Scientist: How does this antibody Fv sit on its target, a Duganella protein containing a colicin D C-terminal domain?

Target: MNTGYRWMHFRMKRLQHTFRHARNFGVLGTSNKNTLAAFRRALLAHIASPHTTVLEGYYRNRPVTHFIDLRSGLNVMRGADGYYLSGWRLNERQFGCLLNSGRVGGAKS

Starting design: VH: QVQLQQSGTELKKPGASVKISCKATGYSFTSAIFEWIKQRPGHGLEWIGEIVIVALKTNYNENFKGKATFTANTSSNTVYMQLSSLTSEDSAVYYCARFEWSDKRTYWGQGTLVTVSA VL: DIVMTQSQKFMSTSVGDRVSVTCKASQNVGNKLAWYQEKPGQSPKTLIYSATNRVSGVPDRFTGSASGTDFTLTITNVQSEDLAEYFCQQTNAFPYTFGGGTKLEIK

Here is the predicted structure of the unmutated complex.
């Protein structure tokens, strides 16, 4: 995996579904065309930032690339297909799991 | 608690190199971000850069690229900063500091005085 | 680089007073600002992270606030042990620059 490429694509339904996390990225208000565009821009800015650390790992047993800001706990996940999957501010337990095992969201077992 | 112990005072001639160590105890070394800070009289604190341990990724202040190099030994919980091609402008106290996400604190070492003189 | 300005280098106050230490960023840093306390002979310690959040163990008489690019550390009911230098650091963009510091003297 080339970690120099800090980009991802979006599926609109996925962006809409995960909009519940938008305030973690500074996007306020209800979901609409303008706030979804702002959310997309914030997510792209996050993964492009040199302040984020790129870690290969898993989200619910799916291989993903994590873009984690170790100072804030903000994490964005990109699937193996290059598409945005989800992102939010990790709590302490989630942060520890990410750093120890590369996993977020836990196995359903 | 986290404690950072830096190596001792260095007296160097222009053109030499110096390597400062910073040994960390306490929280998990893997979760740490180590920063290096330069302090000269009249210049305040200058951020030299950081090393992100989980990825061993370095981020340098542009002004210190080529001057400072960061490394880590994870088995000894130690980070290092090497300063190359020393000049009198490099005479300063150098601090290592450790950001720990789990408690949101930055822990500072005691500082290392480097003096460069002919 | 983002310049962090602490216009007051020295402040004097009395036990029980209220004092405010200010820090101004030359551009928007969001909430990515920390406040440190450096007591004489000791290493700095973190008081406030993310502009307004006290780290565990810091007395609630220390309060961080923000308005745009203006950041304030307010100390109420000042105690003799608050004799220290206070400085800010932004972590929004590399290099993570520091304010010049404010030395608080307790009379």
């Amino acid at each position: 995996m080339n970690t120099g490429y800090r980009w991802m694509h979006f599926r609109m339904k996925r962006l809409q579904h995960t909009f519940r996390h938008a305030r973690n990225f500074g996007v306020l208000g209800t979901s609409n065309k303008n706030t979804l565009a702002a959310f997309r821009r914030a997510l792209l800015a996050h993964i492009a930032s040199p302040h984020t650390t790129v870690l290969e790992g898993y989200y619910r047993n799916r291989p993903v690339t994590h873009f984690i800001d170790l100072r804030s706990g903000l994490n964005v996940m990109r699937g193996a297909d290059g598409y945005y999957l989800s992102g939010w501010r990790l709590n302490e337990r989630q942060f520890g799991c990410l750093l120890n095992s590369g996993r977020v969201g836990g196995a359903k077992s | 608690q986290v404690q950072l112990q830096q190596s001792g005072t260095e007296l160097k001639k222009p053109g030499a190199s110096v390597k400062i160590s910073c040994k960390a105890t306490g929280y998990s070394f893997t979760s740490a971000i180590f920063e290096w800070i330069k302090q000269r009289p009249g210049h305040g604190l200058e951020w030299i850069g950081e090393i992100v341990i989980v990825a061993l990724k370095t981020n340098y202040n542009e002004n210190f690229k080529g001057k400072a190099t960061f490394t880590a030994n994870t088995s000894s919980n130690t980070v290092y900063m090497q300063l190359s091609s020393l000049t009198s402008e490099d005479s300063a106290v150098y601090y290592c500091a450790r950001f720990e996400w789990s408690d949101k604190r930055t822990y500072w070492g005691q500082g290392t005085l480097v003096t460069v003189s002919a | 680089d983002i310049v962090m300005t602490q216009s007051q280098k020295f402040m004097s106050t009395s036990v029980g007073d209220r004092v405010s230490v200010t820090c101004k960023a030359s551009q928007n840093v969001g909430n990515k600002l920390a406040w440190y306390q450096e007591k004489p002979g000791q290493s700095p310690k973190t008081l406030i992270y993310s502009a307004t959040n006290r780290v565990s163990g810091v007395p609630d008489r220390f309060t961080g606030s923000a308005s745009g690019t203006d950041f304030t550390l307010t100390i109420t009911n000042v105690q003799s042990e608050d004799l220290a230098e206070y400085f800010c650091q932004q972590t929004n963009a590399f290099p993570y620059t520091f304010g010049g510091g404010t030395k608080l003297e307790i009379k």

Colleague: All structures and effects here are computed, not measured. Numbering runs sequentially along each chain. Target Arg71 forms salt bridges with heavy Glu35 and Glu50, surrounded by heavy Ile33, Phe99 and Trp101 and light Thr91 and Tyr96. Light CDR3 meets target Pro50 and His51, while heavy Val54 rests against target Leu55 and Leu99.

Scientist: Heavy Ala55 in CDR2 grazes target Thr53 and Leu55. Does A55L weaken or strengthen predicted binding?

Colleague: It weakens it. Leucine packs against both, but heavy Val54 loses target Leu55, suggesting that the added bulk displaces a useful neighbor.

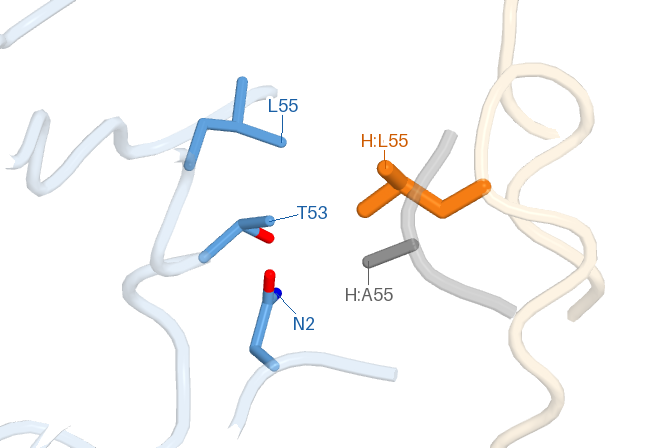
Heavy A55L near target Thr53 and Leu55, with the old side chain gray, the new one orange and target residues blue. Each close-up shows one of several predicted models, with close polar atoms joined by dashes; the text counts only contacts that most of the models share.

Scientist: Heavy Val54 touches those two target leucines. What is the predicted consequence of V54H?

Colleague: Decline, and a large one. No reliable pose emerges. A larger, polar ring probably suits this hydrophobic patch poorly.

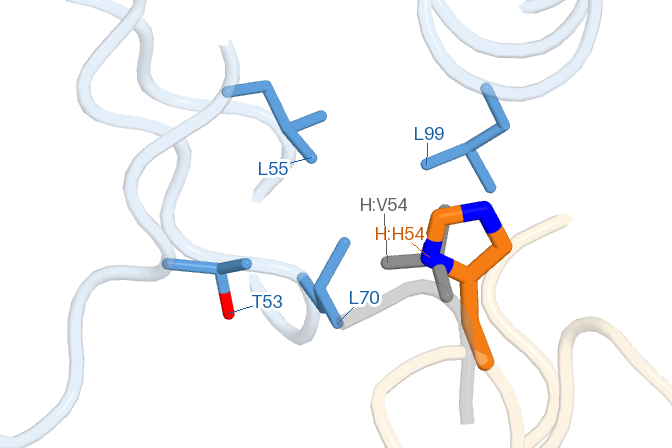
Heavy V54H near target Leu55, Leu70 and Leu99.

Scientist: Next is heavy E50Y with light N92F/F94W. Glu50 pairs with target Arg71, Asn92's backbone hydrogen-bonds to target His51, and Phe94 contacts target Pro50 and His51. Does this candidate weaken predicted binding?

Colleague: Yes, greatly, and its placement is uncertain. Losing a salt bridge or crowding the site with larger rings could be responsible, but the substitutions can't be separated.

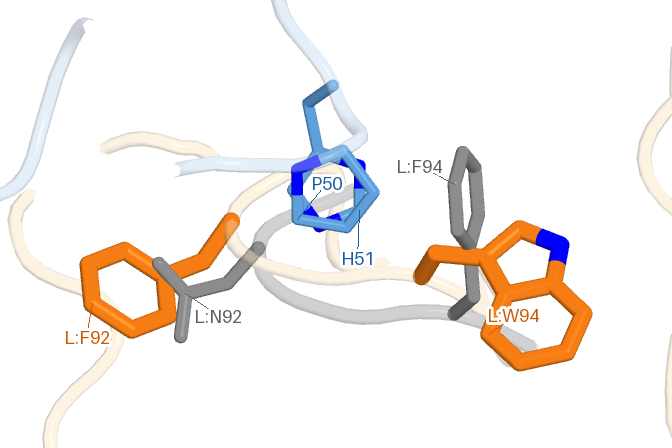
Light F94W/N92F, laid onto the earlier design's pose, near target Pro50 and His51.

Scientist: Heavy Trp101 in CDR3 spans target Arg71, Ser72, Gly73, Asn91, Glu92 and Phe95. Does W101Y give better predicted affinity than the running best?

Colleague: Yes, far better, so it becomes the running best. Tyrosine gives up target Asn91 and Glu92 but keeps the rest and hydrogen-bonds to the target's Leu90 backbone. Heavy Lys57 also gains a hydrogen bond to the target's Pro50 backbone. A smaller ring with a hydroxyl seems to combine good packing with a polar anchor.

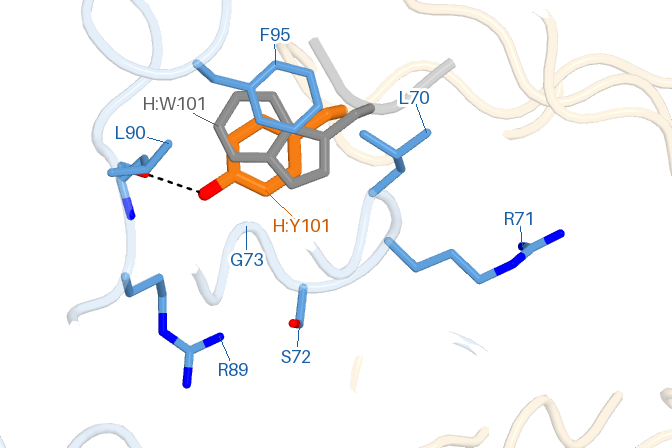
Heavy W101Y near target Arg71, Ser72, Gly73, Leu90 and Phe95.

Scientist: That tyrosine, heavy Phe99 and light Tyr96 all flank target Arg71, and Tyr96 hydrogen-bonds to target His51. True or false: heavy F99E/Y101V with light Y96S would favor predicted binding.

Colleague: False; it strongly disfavors it. Glu99 adds a salt bridge to target Arg71, but Val101 keeps only target Phe95, Ser96 makes no stable contact, and heavy Ser102 loses target Glu92. The extra charge apparently can't compensate for the lost aromatic rings.

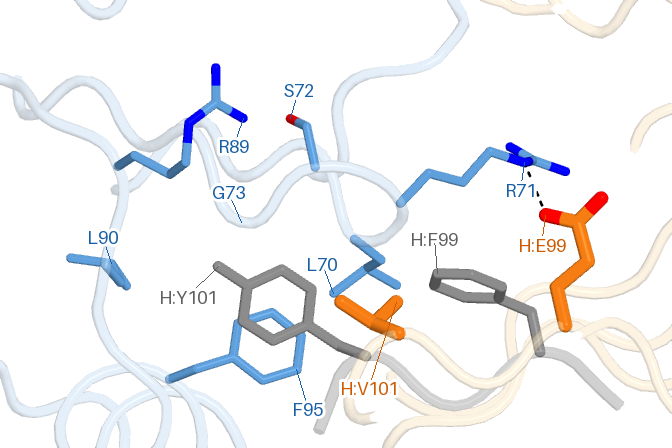
Heavy Y101V/F99E near target Arg71, Ser72 and Phe95.

Scientist: Heavy Ala55 now just brushes target Thr53. Does A55N weaken or strengthen predicted binding?

Colleague: Neither; it's steady, and alanine stays. Asparagine only skims target Thr53 and Val54, apparently fitting without leucine's disruption.

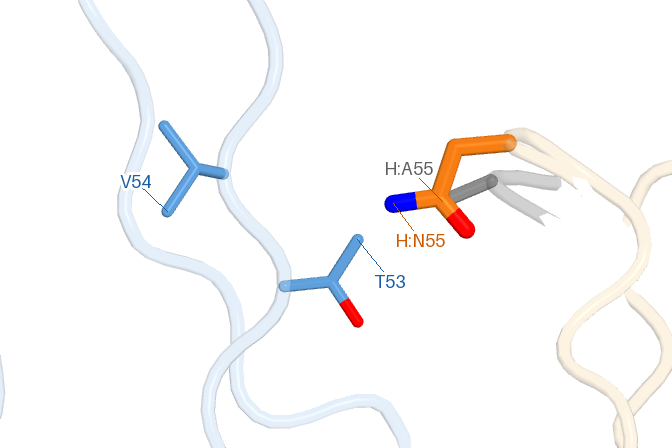
Heavy A55N near target Thr53 and Val54.

Scientist: Heavy Lys57 bonds to the target's Pro50 backbone but lies near the like-charged target Arg6. What is predicted for K57L?

Colleague: Decline. Leucine hardly reaches target Thr53, the hydrogen bond disappears, and heavy Ile33 loses target Arg71. Those losses may outweigh any relief from repulsion.

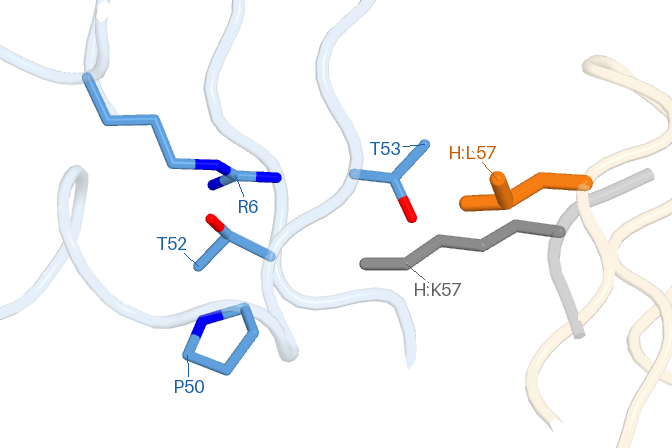
Heavy K57L near target Arg6, Pro50 and Thr53.

Scientist: Heavy Val52 in CDR2 lightly touches target Thr53 and Leu70. Does V52L weaken predicted binding?

Colleague: No, it looks unaffected, so valine stays. Leucine packs against target Leu70, but that hydrophobic contact brings no clear gain.

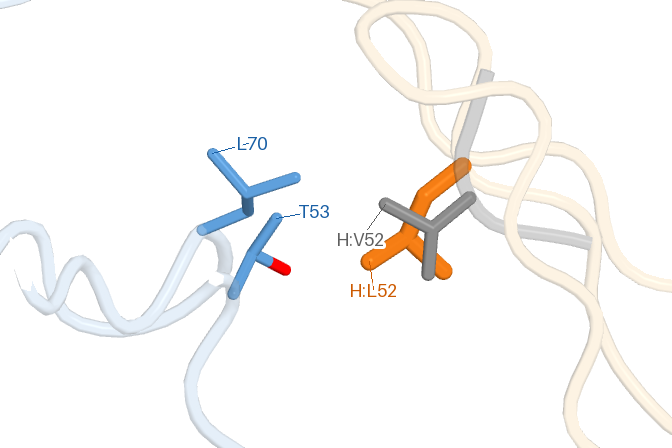
Heavy V52L near target Thr53 and Leu70.

Scientist: Light Thr91 sits against target Arg71. Does T91Q give better predicted affinity than the running best?

Colleague: No, about equal, and it isn't kept. Glutamine has only marginal contact with the arginine, suggesting that this packing is dispensable.

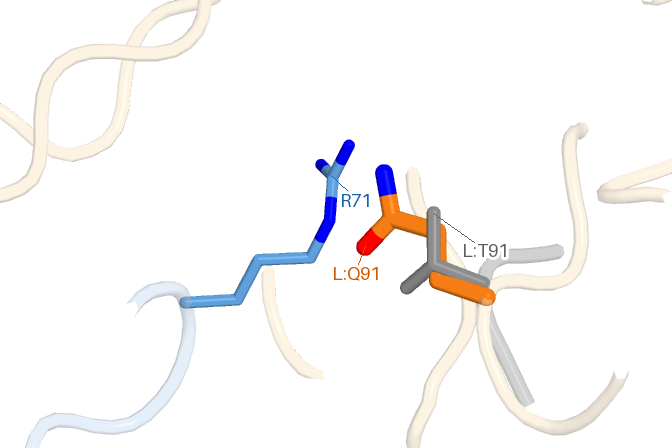
Light T91Q near target Arg71.

Scientist: Heavy Ser31 in CDR1 grazes target Phe95 and Leu99, while light Phe94 and Tyr96 hold target His51. True or false: heavy S31L with light F94Y/Y96W would favor predicted binding.

Colleague: False; it disfavors it. Leu31 packs against target Leu99, but heavy Val54 loses that contact. Both light-chain rings keep their packing, though Trp96 lacks the hydrogen bond to target His51. Either loss could matter.

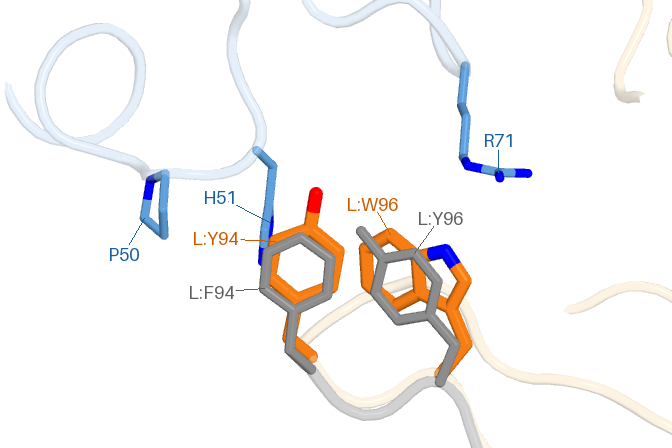
Light Y96W/F94Y near target Pro50, His51 and Arg71.

Scientist: Heavy Ser31, Val52 and Ala55 have only glancing contacts, with target Phe95 and Leu99, Thr53 and Leu70, and Thr53, respectively. Does S31E/V52L/A55N weaken or strengthen predicted binding?

Colleague: It strengthens it, and all three join the running best. Glu31 lies against Gly96 and Leu99 of a target helix and hydrogen-bonds to its Asn100. Leu52 meets target Leu70, Asn55 still skims target Thr53, and heavy Lys57 loses its backbone bond. V52L and A55N were each neutral alone, which points toward Glu31, but a joint effect remains possible.

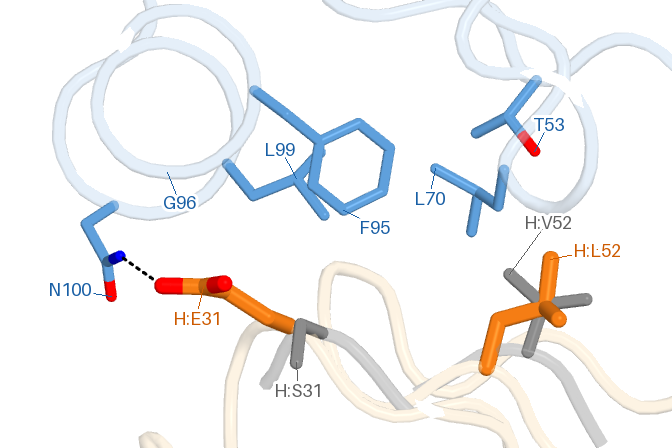
Heavy S31E/V52L near target Leu70, Gly96, Leu99 and Asn100.

Scientist: Heavy Tyr101 retains its packing and now bonds to the backbones of target Ser72 and Leu90. A verdict on the predicted effect of Y101L?

Colleague: Decline. Leucine keeps only target Ser72 and Phe95. It probably lacks the ring's reach, and it has no hydroxyl for those hydrogen bonds.

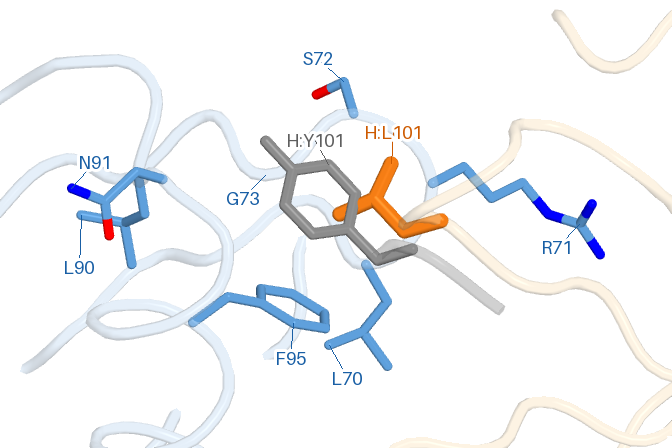
Heavy Y101L near target Arg71, Ser72, Leu90 and Phe95.

Scientist: Heavy Thr30 in CDR1 just reaches target Leu99 and Asn100. Does T30I weaken predicted binding?

Colleague: No, it looks unaffected, and threonine stays. Isoleucine remains equally peripheral, so its greater hydrophobicity probably goes unused.

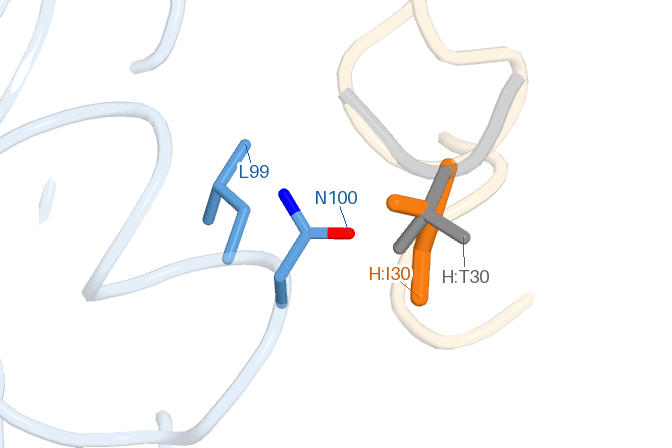
Heavy T30I near target Leu99 and Asn100.

Scientist: Take heavy T30I/E100F with light V55I. Thr30 is peripheral, and neither Glu100 nor Val55 has a lasting target contact. Is predicted affinity better than the running best's?

Colleague: No, about equal, so none is kept. Ile30 stays marginal and the other two still don't engage. Heavy Leu52 gains target Thr53 and light Phe94 gains target Pro50, while heavy Glu31 loses target Gly96 and heavy Tyr101 loses target Arg71. These shifts may cancel.

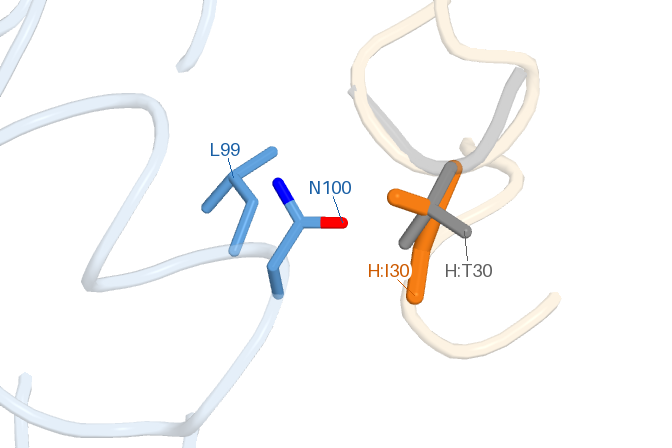
Heavy T30I near target Leu99 and Asn100.

Scientist: Heavy Glu50 and Phe99 both hold target Arg71, and heavy Asn55 brushes target Thr53. True or false: E50I/N55A/F99L would favor predicted binding.

Colleague: False; it strongly disfavors it, leaving no dependable pose. Alanine was tolerated earlier, so removing the arginine's acidic and aromatic partners is the likelier cause, though neither is isolated.

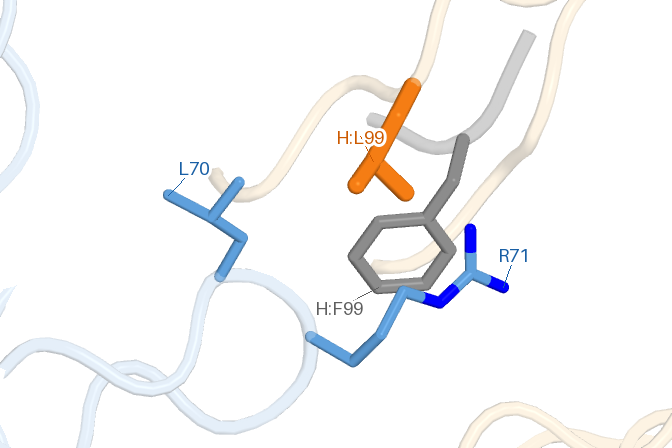
Heavy F99L near target Leu70 and Arg71.

Scientist: Which design comes out best overall?

Colleague: The one carrying heavy S31E/V52L/A55N/W101Y. Its predicted binding is far better than the start's, with a confidently modelled interface.

Final design: VH: QVQLQQSGTELKKPGASVKISCKATGYSFTEAIFEWIKQRPGHGLEWIGEILIVNLKTNYNENFKGKATFTANTSSNTVYMQLSSLTSEDSAVYYCARFEYSDKRTYWGQGTLVTVSA VL: DIVMTQSQKFMSTSVGDRVSVTCKASQNVGNKLAWYQEKPGQSPKTLIYSATNRVSGVPDRFTGSASGTDFTLTITNVQSEDLAEYFCQQTNAFPYTFGGGTKLEIK

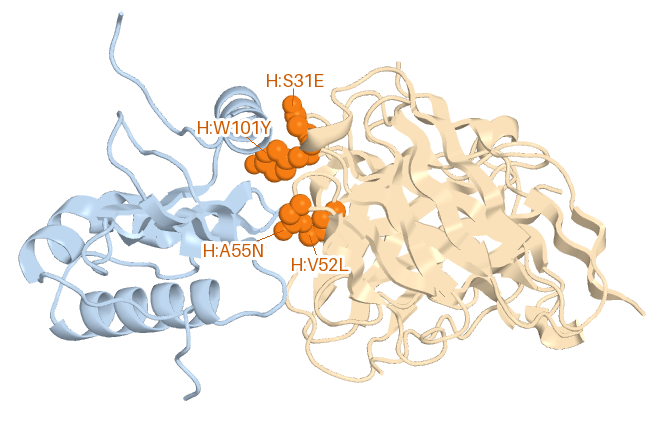
The final complex, with the target pale blue, the binder pale orange and side chains that differ from the start as orange spheres.

Scientist: What does this target want from a binder?

Colleague: The predictions favor surrounding target Arg71 with acids at heavy 35 and 50 and aromatic rings at heavy 99 and 101 and light 96. The clearest preference is tyrosine at heavy 101, which both packs and bonds to the target's backbone. They also favor keeping light Asn92, Phe94 and Tyr96 around target His51, a compact hydrophobic valine at heavy 54, and probably glutamate at heavy 31 to reach target Asn100.

Heavy 30 and 52 and light 91 tolerate the substitutions tried. The predictions argue against histidine at heavy 54, leucine at heavy 55, 57 or 101, and combinations that strip the arginine of its partners.